The target was an alpha-D-phosphohexomutase C-terminal domain-containing protein from Rhabditida, possibly a single domain of it.

Target sequence: MANYLASQNLNMKKQLFNIYNKYGFHLIRNSYWTVPENNVTKKLFNNLRENGKYPVNIDGNNCEEKYVVKHVRDLNTGFDSSQPNNKAILPLSTTSDMITFTLASGSLVTLRASGTEPKIKYYIELQTEPGKTENDLEQVENELNQLENNVVQTLLQPEKYGLISR

Starting antibody Fv, numbered sequentially along each chain: VH: QVQLQESGPGLVKPSETLSLTCTVSGYSITRGYSWNWIRQPFGKGLEWMGYINSKGNTLFNPSLKNRVTISRDTSKNQFSLKLSSVTAADTAVYYCARLAEILMIDYWGQGTTVTVSS VL: DIQMTQSPSSLSASVGDRVTITCRASQDINDALNWYQQKPGKAPKLLIYYAEELQSGVPSRFSGSGSGTDYTFTISSLQPEDIATYFCQQGNNYPLTFGGGTKLEIK

Computed backbone of the complex, before any changes:
């Protein structure tokens, strides 16, 4: 029994990495920072909006192509640069702060306010090119960590807003 | 309003390939989101089969052992499922679905029943 | 794969009762937990996403909470139209995985 179960787990692990090799790695990061005061969340999201001038990259001054913002969708304002006339097709939410950035690399970053907790939550999806193997996992995880650091430093700015880490 | 509709044969013989198509209206499958197939054997839970995203990249559930192919026809705003070498265990209701970037499924098709029987 | 253990598998309650359903993930899923309602013969419908957020058009008697590995879905006052099977789904890792479901019936 134990040898059979260990063999099945190894086969499933091999199948997963074969899928990643053929189609690329698909890694996700969900996390949040705690907001110290009620008005900080609104201030943060309003600053990201800058009267319609959303951030153009998420790596500060490095200007790496993969961190360039290609599309922005803002459910609060109805702005959606991926649609004609920059208007969203989706149902709008006037009470929820949620902004999605699509990067030139194809990665997605969503920031949102929690409806019930003093948190700003973020979702990151990193997708890599095909051809990577299990030996590349550490590098791919480092790329995800770098992207997460860029999201935190550029978009959340915890020192500026007094955010408290998870 | 976004709508998804499955179509395809309701009966497939063992060892053959199951083929389904999802027609999407109200949103272009090349503009965003991931476009998914999910199945539900009768009286059982839901199983995610895989997706094709707005850029045409695919990912599949490794539990399906490379039997799954998902493709799209962007001119018809459709995406399709092929499941090879089917057995009676593949009898289920098949749903197409839209997966938002935070991995929630916000729109489901009505589902189509596929029976694998000789 | 992240396994989702949902309990109870079935539940019978009276109109007006508070109903609670739980999901436990085999590892931390970072609040990436969604709840679906599936009425007999119908496709699932999203009710709650990211553990706590109510989908547009969903009645306020539905709510979600939890963190880490343990998540809870609540109907504050059960209504006759809430007869359905309820599923949780994690969205932290591919492959996406679902709980086994809870069949809810009215006494």

All structures and binding changes described here were computed by a model, and none was measured.

The first candidate combined VH Y51K and L59Y in CDR-H2. VH Tyr51 had hydrogen-bonded to and rested against target His26, while VH Leu59 lay against target Tyr20 and His26. Predicted binding was essentially unchanged, and the starting design remained the current lead. The lysine traded His26 for a salt bridge to target Glu125, and the new tyrosine kept only His26. The added charge pair may have offset the lost packing.

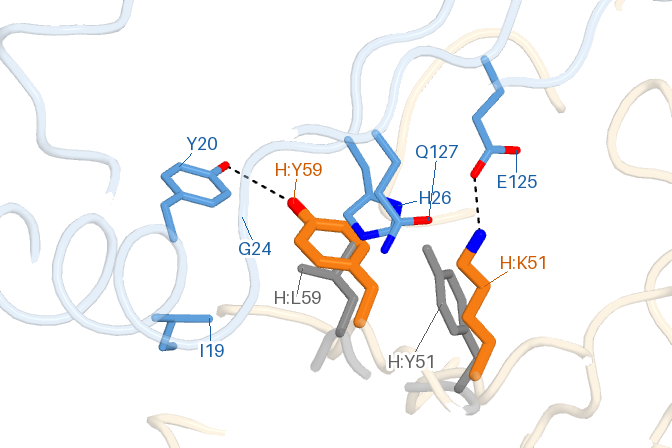
VH L59Y and Y51K near target Tyr20, His26 and Glu125, with old side chains gray, new ones orange and target residues blue. Each close-up shows one of several predicted models, with close polar atoms joined by dashes; the text counts only contacts that most of the models share.

Next came VH T58I in CDR-H2 and I102L in CDR-H3. VH Thr58 had touched target Tyr23, and VH Ile102 had packed against target Thr110 and Tyr123. The pair ranked about level with the current lead and was not kept. The new isoleucine still met Tyr23 and the leucine still met Tyr123, though no longer Thr110. Preserving the packing on both aromatic rings was apparently enough.

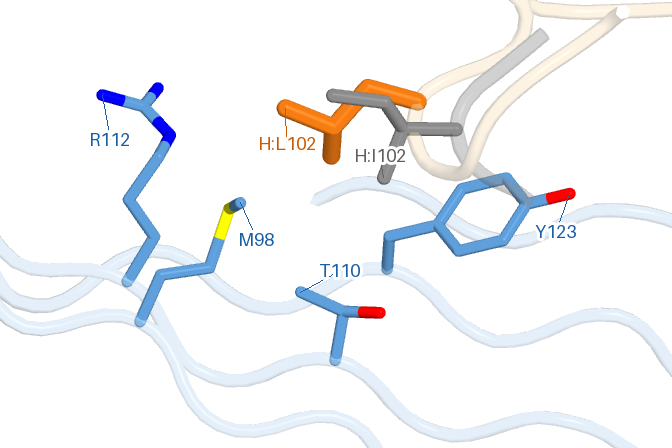
VH I102L with target Thr110 and Tyr123.

VH R31K was paired with VL Y94D. In CDR-H1, VH Arg31 had hydrogen-bonded to the backbone of target Ser82. In CDR-L3, VL Tyr94 had covered target His26, Ile28 and Glu125 and hydrogen-bonded to that glutamate. The calculation strongly disfavored this candidate and could not place it reliably on the target. Aspartate would remove the ring and bring a negative charge toward Glu125, a plausible cause, although the lysine may have contributed.

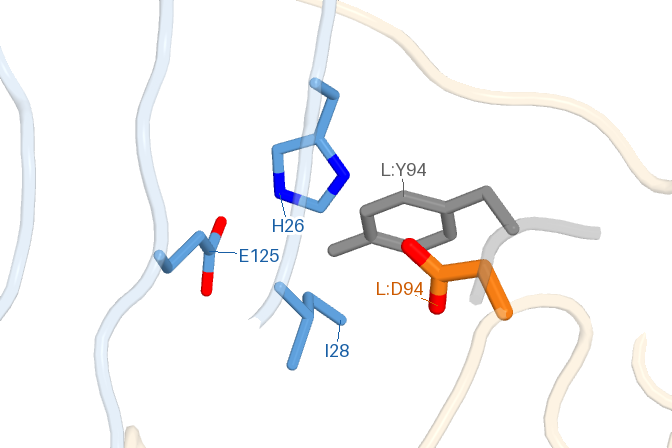
VL Y94D with target His26, Ile28 and Glu125.

VH E101G altered a CDR-H3 residue that formed a salt bridge with target Arg73, packed against Thr100 and Leu108, and hydrogen-bonded to Tyr123 through its backbone. The predicted effect was strongly negative, and no dependable bound structure emerged. As the only mutation, it marked VH Glu101 as important. Glycine offers neither charge nor side-chain packing, and it may also have loosened the loop.

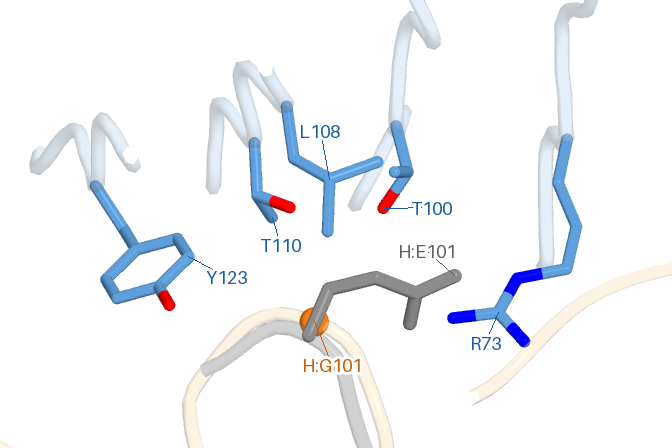
VH E101G with target Arg73, Thr100, Leu108 and Tyr123.

Another candidate carried VH L103Y and VL E53S. VH Leu103, in CDR-H3, had sat against target Ile28 and Tyr123. VL Glu53, in CDR-L2, had formed a salt bridge with target Arg112 and a hydrogen bond to the Gly115 backbone. It ranked far worse, with its binding position left uncertain. Crowding by the tyrosine, loss of the salt bridge, or both could have been responsible.

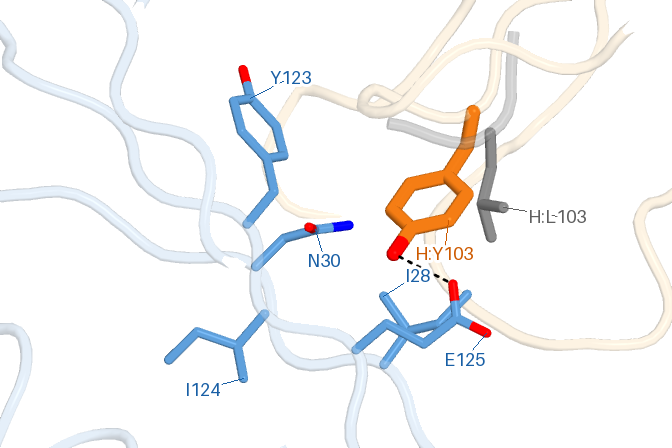
VH L103Y with target Ile28, Tyr123 and Glu125.

VH Y107W was tested with VL E52V. VH Tyr107 had only grazed target Pro91. VL Glu52, in CDR-L2, had hydrogen-bonded to target Ser114 and Thr116 and paired with Lys121, despite the like charge of target Glu117 nearby. Predicted binding was reduced. The tryptophan found no consistent partner, and the valine merely brushed the glutamate's former neighbors. The lost polar bonds probably outweighed any relief from repulsion.

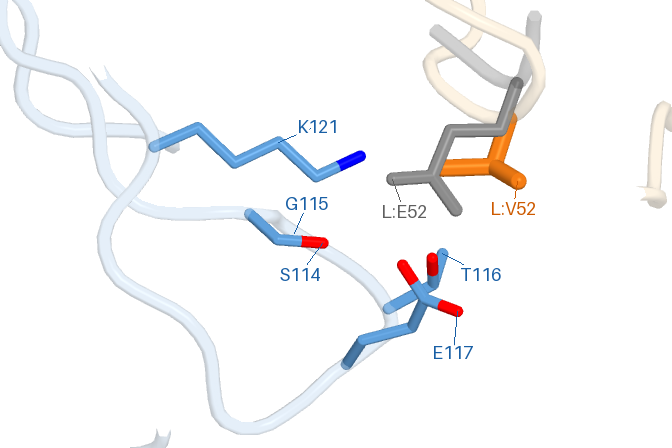
VL E52V with target Ser114, Thr116, Glu117 and Lys121.

VH L103S, made alone, replaced the leucine lying against target Ile28 and Tyr123. It was favored by the calculation and became the current lead. The serine gave up Ile28 but both touched and hydrogen-bonded to Tyr123. Elsewhere, VH Lys55 reached target Gly106 and VL Glu53 bonded to target Ser114, while the backbone bond from VH Glu101 to Tyr123 disappeared. A smaller side chain may have let the surrounding loops settle more comfortably.

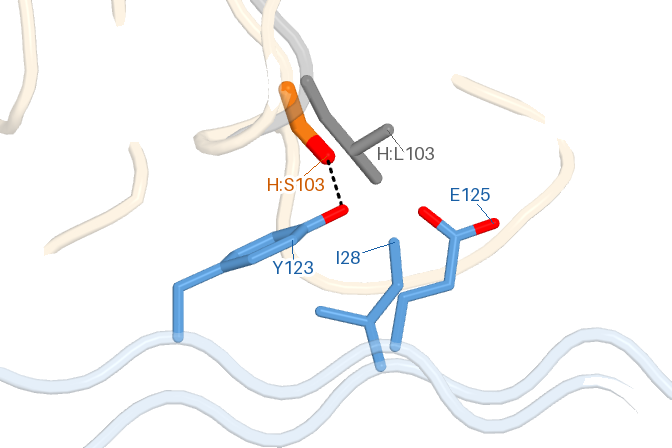
VH L103S with target Ile28, Tyr123 and Glu125.

VL E52Q and E53Q replaced the neighboring CDR-L2 glutamates, which had formed salt bridges with target Lys121 and Arg112, respectively, and hydrogen bonds along the Ser114 to Thr116 loop. The pair was computed to be highly unfavorable, and the model gave no trustworthy complex. Glutamine retains the size of glutamate and can still hydrogen-bond, so the negative charge seemed to matter at one or both positions.

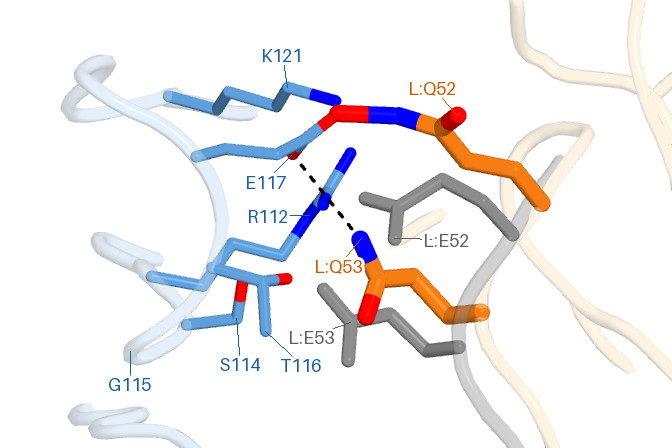
VL E52Q and E53Q with target Arg112, Ser114, Thr116 and Lys121.

VH S103L and VL E53D were then combined. VH Ser103 had bonded to target Tyr123, and VL Glu53 had engaged target Arg112, Ser114 and Gly115. This candidate ranked worse. The leucine returned to Ile28 and Tyr123, while the shorter aspartate held the salt bridge and Gly115 bond but lost the Ser114 bond and the packing against Arg112. Undoing the earlier gain could explain the result without any penalty from aspartate.

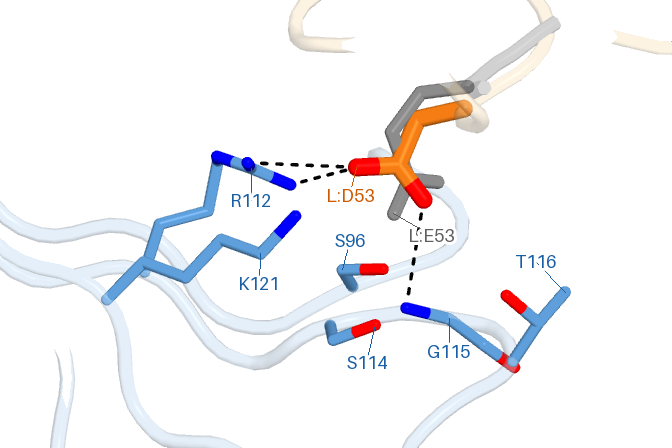
VL E53D with target Arg112, Ser114 and Gly115.

VH Y27F and VL N92S involved CDR-H1 and CDR-L3. VH Tyr27 had lightly touched target Arg73, Asp80, Gln83 and Ile89, and VL Asn92 had hydrogen-bonded to target Asn30. The predicted effect was negative. The phenylalanine kept only a glancing contact with Gln83, and the serine made no bond to Asn30. Serine was probably too short, though removing the tyrosine hydroxyl may also have counted.

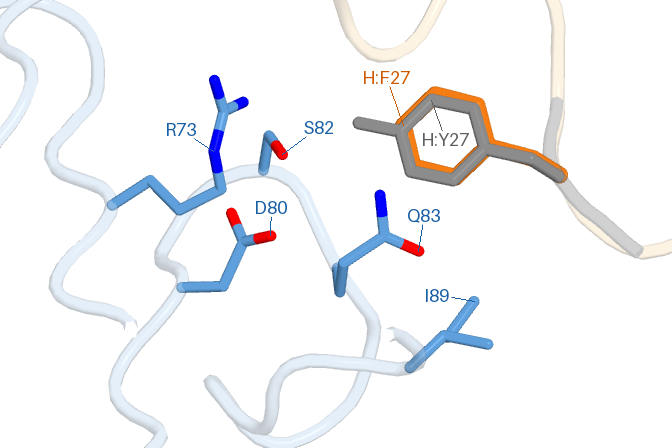
VH Y27F with target Arg73, Asp80, Gln83 and Ile89.

The next mutations were VH L59N and VL Q55L. VH Leu59 had packed against target Tyr20 and His26, whereas VL Gln55 had no persistent contact. Predicted binding was sharply reduced. The asparagine retained only His26, and the new leucine stayed off the target. A polar amide likely suited this aromatic patch poorly, since the nonpolar ring of tyrosine had been tolerated there in the first candidate even without Tyr20. An indirect effect of VL Q55L remained possible.

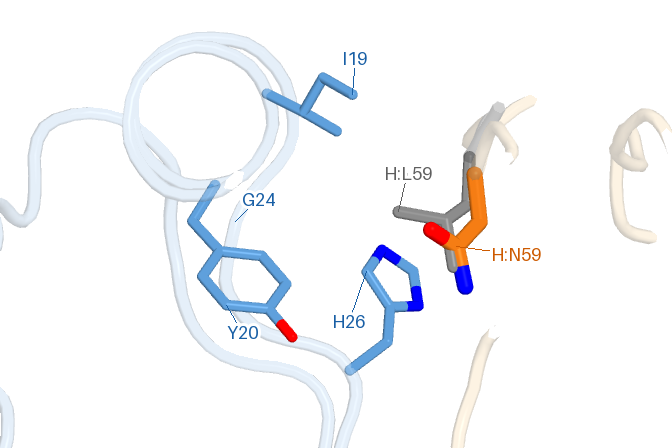
VH L59N with target Ile19, Tyr20 and His26.

VH T58I returned alongside F60I, also in CDR-H2. In the current lead, VH Thr58 only skimmed target Tyr23 and His26, while VH Phe60 leaned on Tyr23. The combination was computed to be favorable, and both mutations were carried forward. Both isoleucines packed against Tyr23, and framework VH Lys65 reached target Gln15. Branched nonpolar side chains may have fitted better around this helix tyrosine, but neither mutation was tested alone.

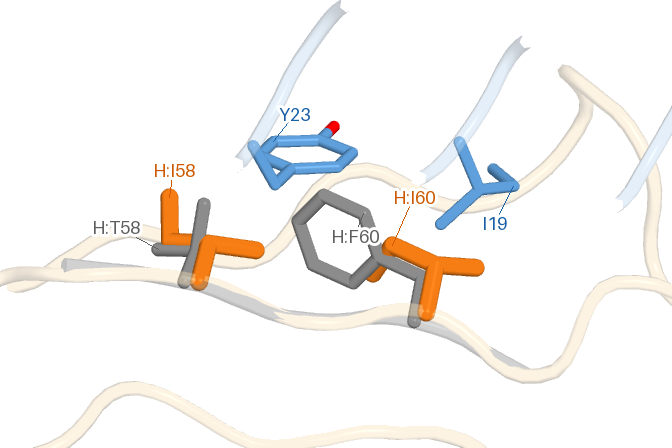
VH F60I and T58I with target Ile19 and Tyr23.

VH R98K was introduced with VL Y94G. VH Arg98, at the base of CDR-H3, had no regular target contact, while VL Tyr94 still spanned target His26, Ile28 and Glu125. The candidate ranked far worse and had no well-defined binding mode. Glycine removed both the ring and its hydrogen bond, the more direct explanation, although the arginine could have been supporting the shape of CDR-H3.

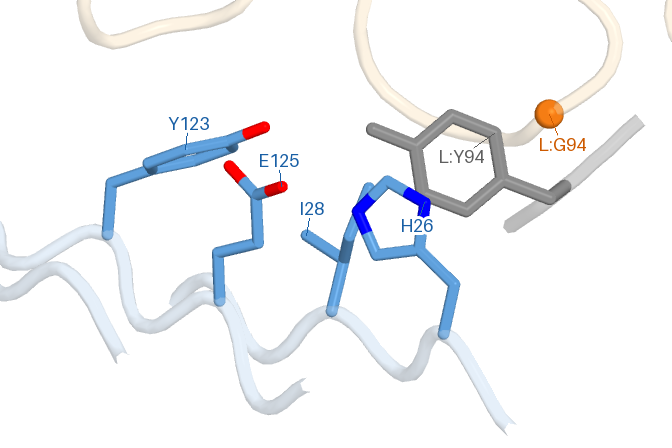
VL Y94G with target His26, Ile28 and Glu125.

VH I58T and S103R replaced the isoleucine on target Tyr23 and the serine bonded to target Tyr123. The calculation strongly disfavored them. The threonine still touched Tyr23, and the arginine reached target Ile28 and formed a salt bridge with Glu125. However, the bonds from VH Ser103 and Glu101 to Tyr123 were lost, as were the contacts of VL Tyr50 with target Asn30 and VL Glu53 with target Ser114. The bulky arginine may have displaced its neighbors at a cost the salt bridge could not repay.

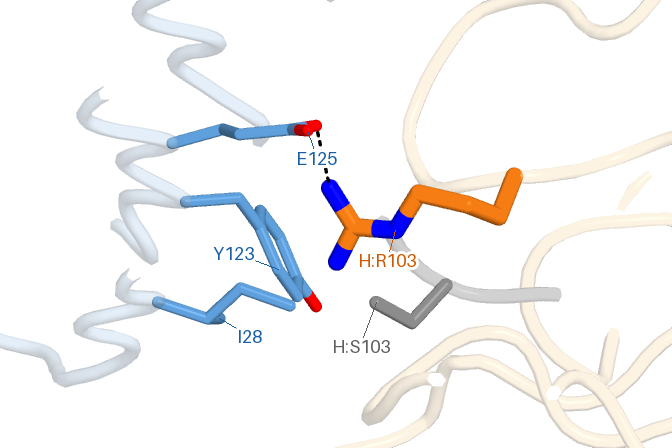
VH S103R with target Ile28, Tyr123 and Glu125.

VH N53Q was combined with S103P. VH Asn53, in CDR-H2, had hydrogen-bonded to target Gln127, and VH Ser103 to target Tyr123. Predicted binding was improved, making this the current lead. The longer glutamine bonded to both Glu125 and Gln127, and the proline nestled against Tyr123. VH Tyr27 also gained contacts with target Gln83 and Ile89, and the VH Arg31 backbone with target Arg73. Added reach, a stiffer CDR-H3, or both may have helped.

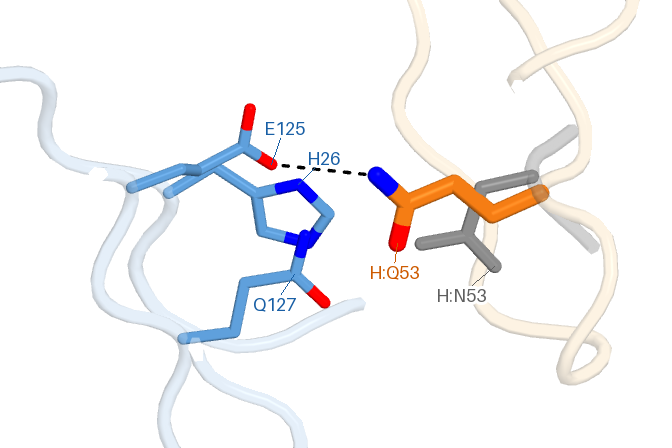
VH N53Q with target His26, Glu125 and Gln127.

VH Y51E changed a tyrosine that now hydrogen-bonded to target Glu125 as well as bonding and packing with His26. This single mutation was computed to be very unfavorable, and the model could not settle on a complex. Lysine had been tolerated here in the first candidate, so repulsion from Glu125 was a likelier cause than loss of the ring alone.

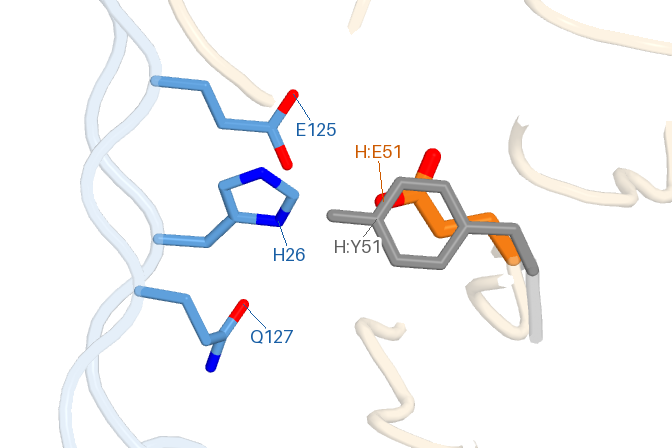
VH Y51E with target His26, Glu125 and Gln127.

VL N92V and Y94V replaced the asparagine bonded to target Asn30 and the tyrosine lying across target His26, Ile28 and Glu125. The predicted effect was heavily negative, with no credible bound arrangement. Valine could supply neither side-chain hydrogen bond and would cover less surface than tyrosine. Every candidate that replaced VL Tyr94 fared this poorly, though each also carried another mutation.

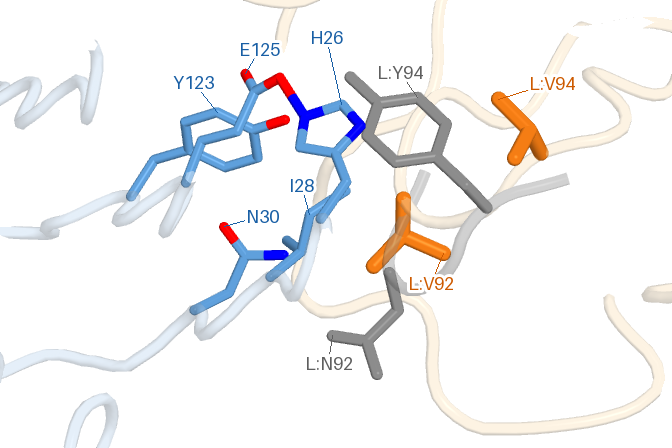
VL Y94V and N92V with target His26, Ile28, Asn30 and Glu125.

The best design overall carried VH N53Q, T58I, F60I and L103P, the last reached by way of serine, with VL unchanged. It ranked far better than the start, and its interface was predicted with confidence.

Final sequence: VH: QVQLQESGPGLVKPSETLSLTCTVSGYSITRGYSWNWIRQPFGKGLEWMGYIQSKGNILINPSLKNRVTISRDTSKNQFSLKLSSVTAADTAVYYCARLAEIPMIDYWGQGTTVTVSS VL: DIQMTQSPSSLSASVGDRVTITCRASQDINDALNWYQQKPGKAPKLLIYYAEELQSGVPSRFSGSGSGTDYTFTISSLQPEDIATYFCQQGNNYPLTFGGGTKLEIK

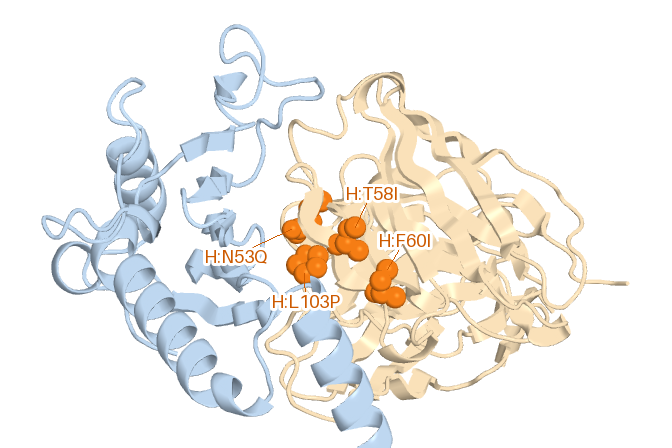
The final complex, with the target pale blue, the binder pale orange and side chains that differ from the start as orange spheres.

Taken together, the predictions favored a binder that met the target's basic residues with acids: VH Glu101 at Arg73, and VL Glu52 and Glu53 at Lys121 and Arg112. Around target Glu125 they favored neutral hydrogen-bonding side chains, with VH Tyr51 and VL Tyr94 also covering His26, and VH Gln53 reaching Gln127. The amide of VL Asn92 suited target Asn30. The target's Tyr20 and Tyr23 were best served by the nonpolar run of VH Ile58, Leu59 and Ile60, and its Tyr123 by VH Ile102 and a compact serine or proline at VH position 103.

The predictions argued against stripping those acids of their charge, placing an acid near target Glu125, shrinking VL Tyr94, making VH position 59 small and polar, or putting a bulky side chain at VH position 103. Only VH E101G, L103S and Y51E were tested alone, so the other preferences were inferred from paired mutations and their modelled contacts.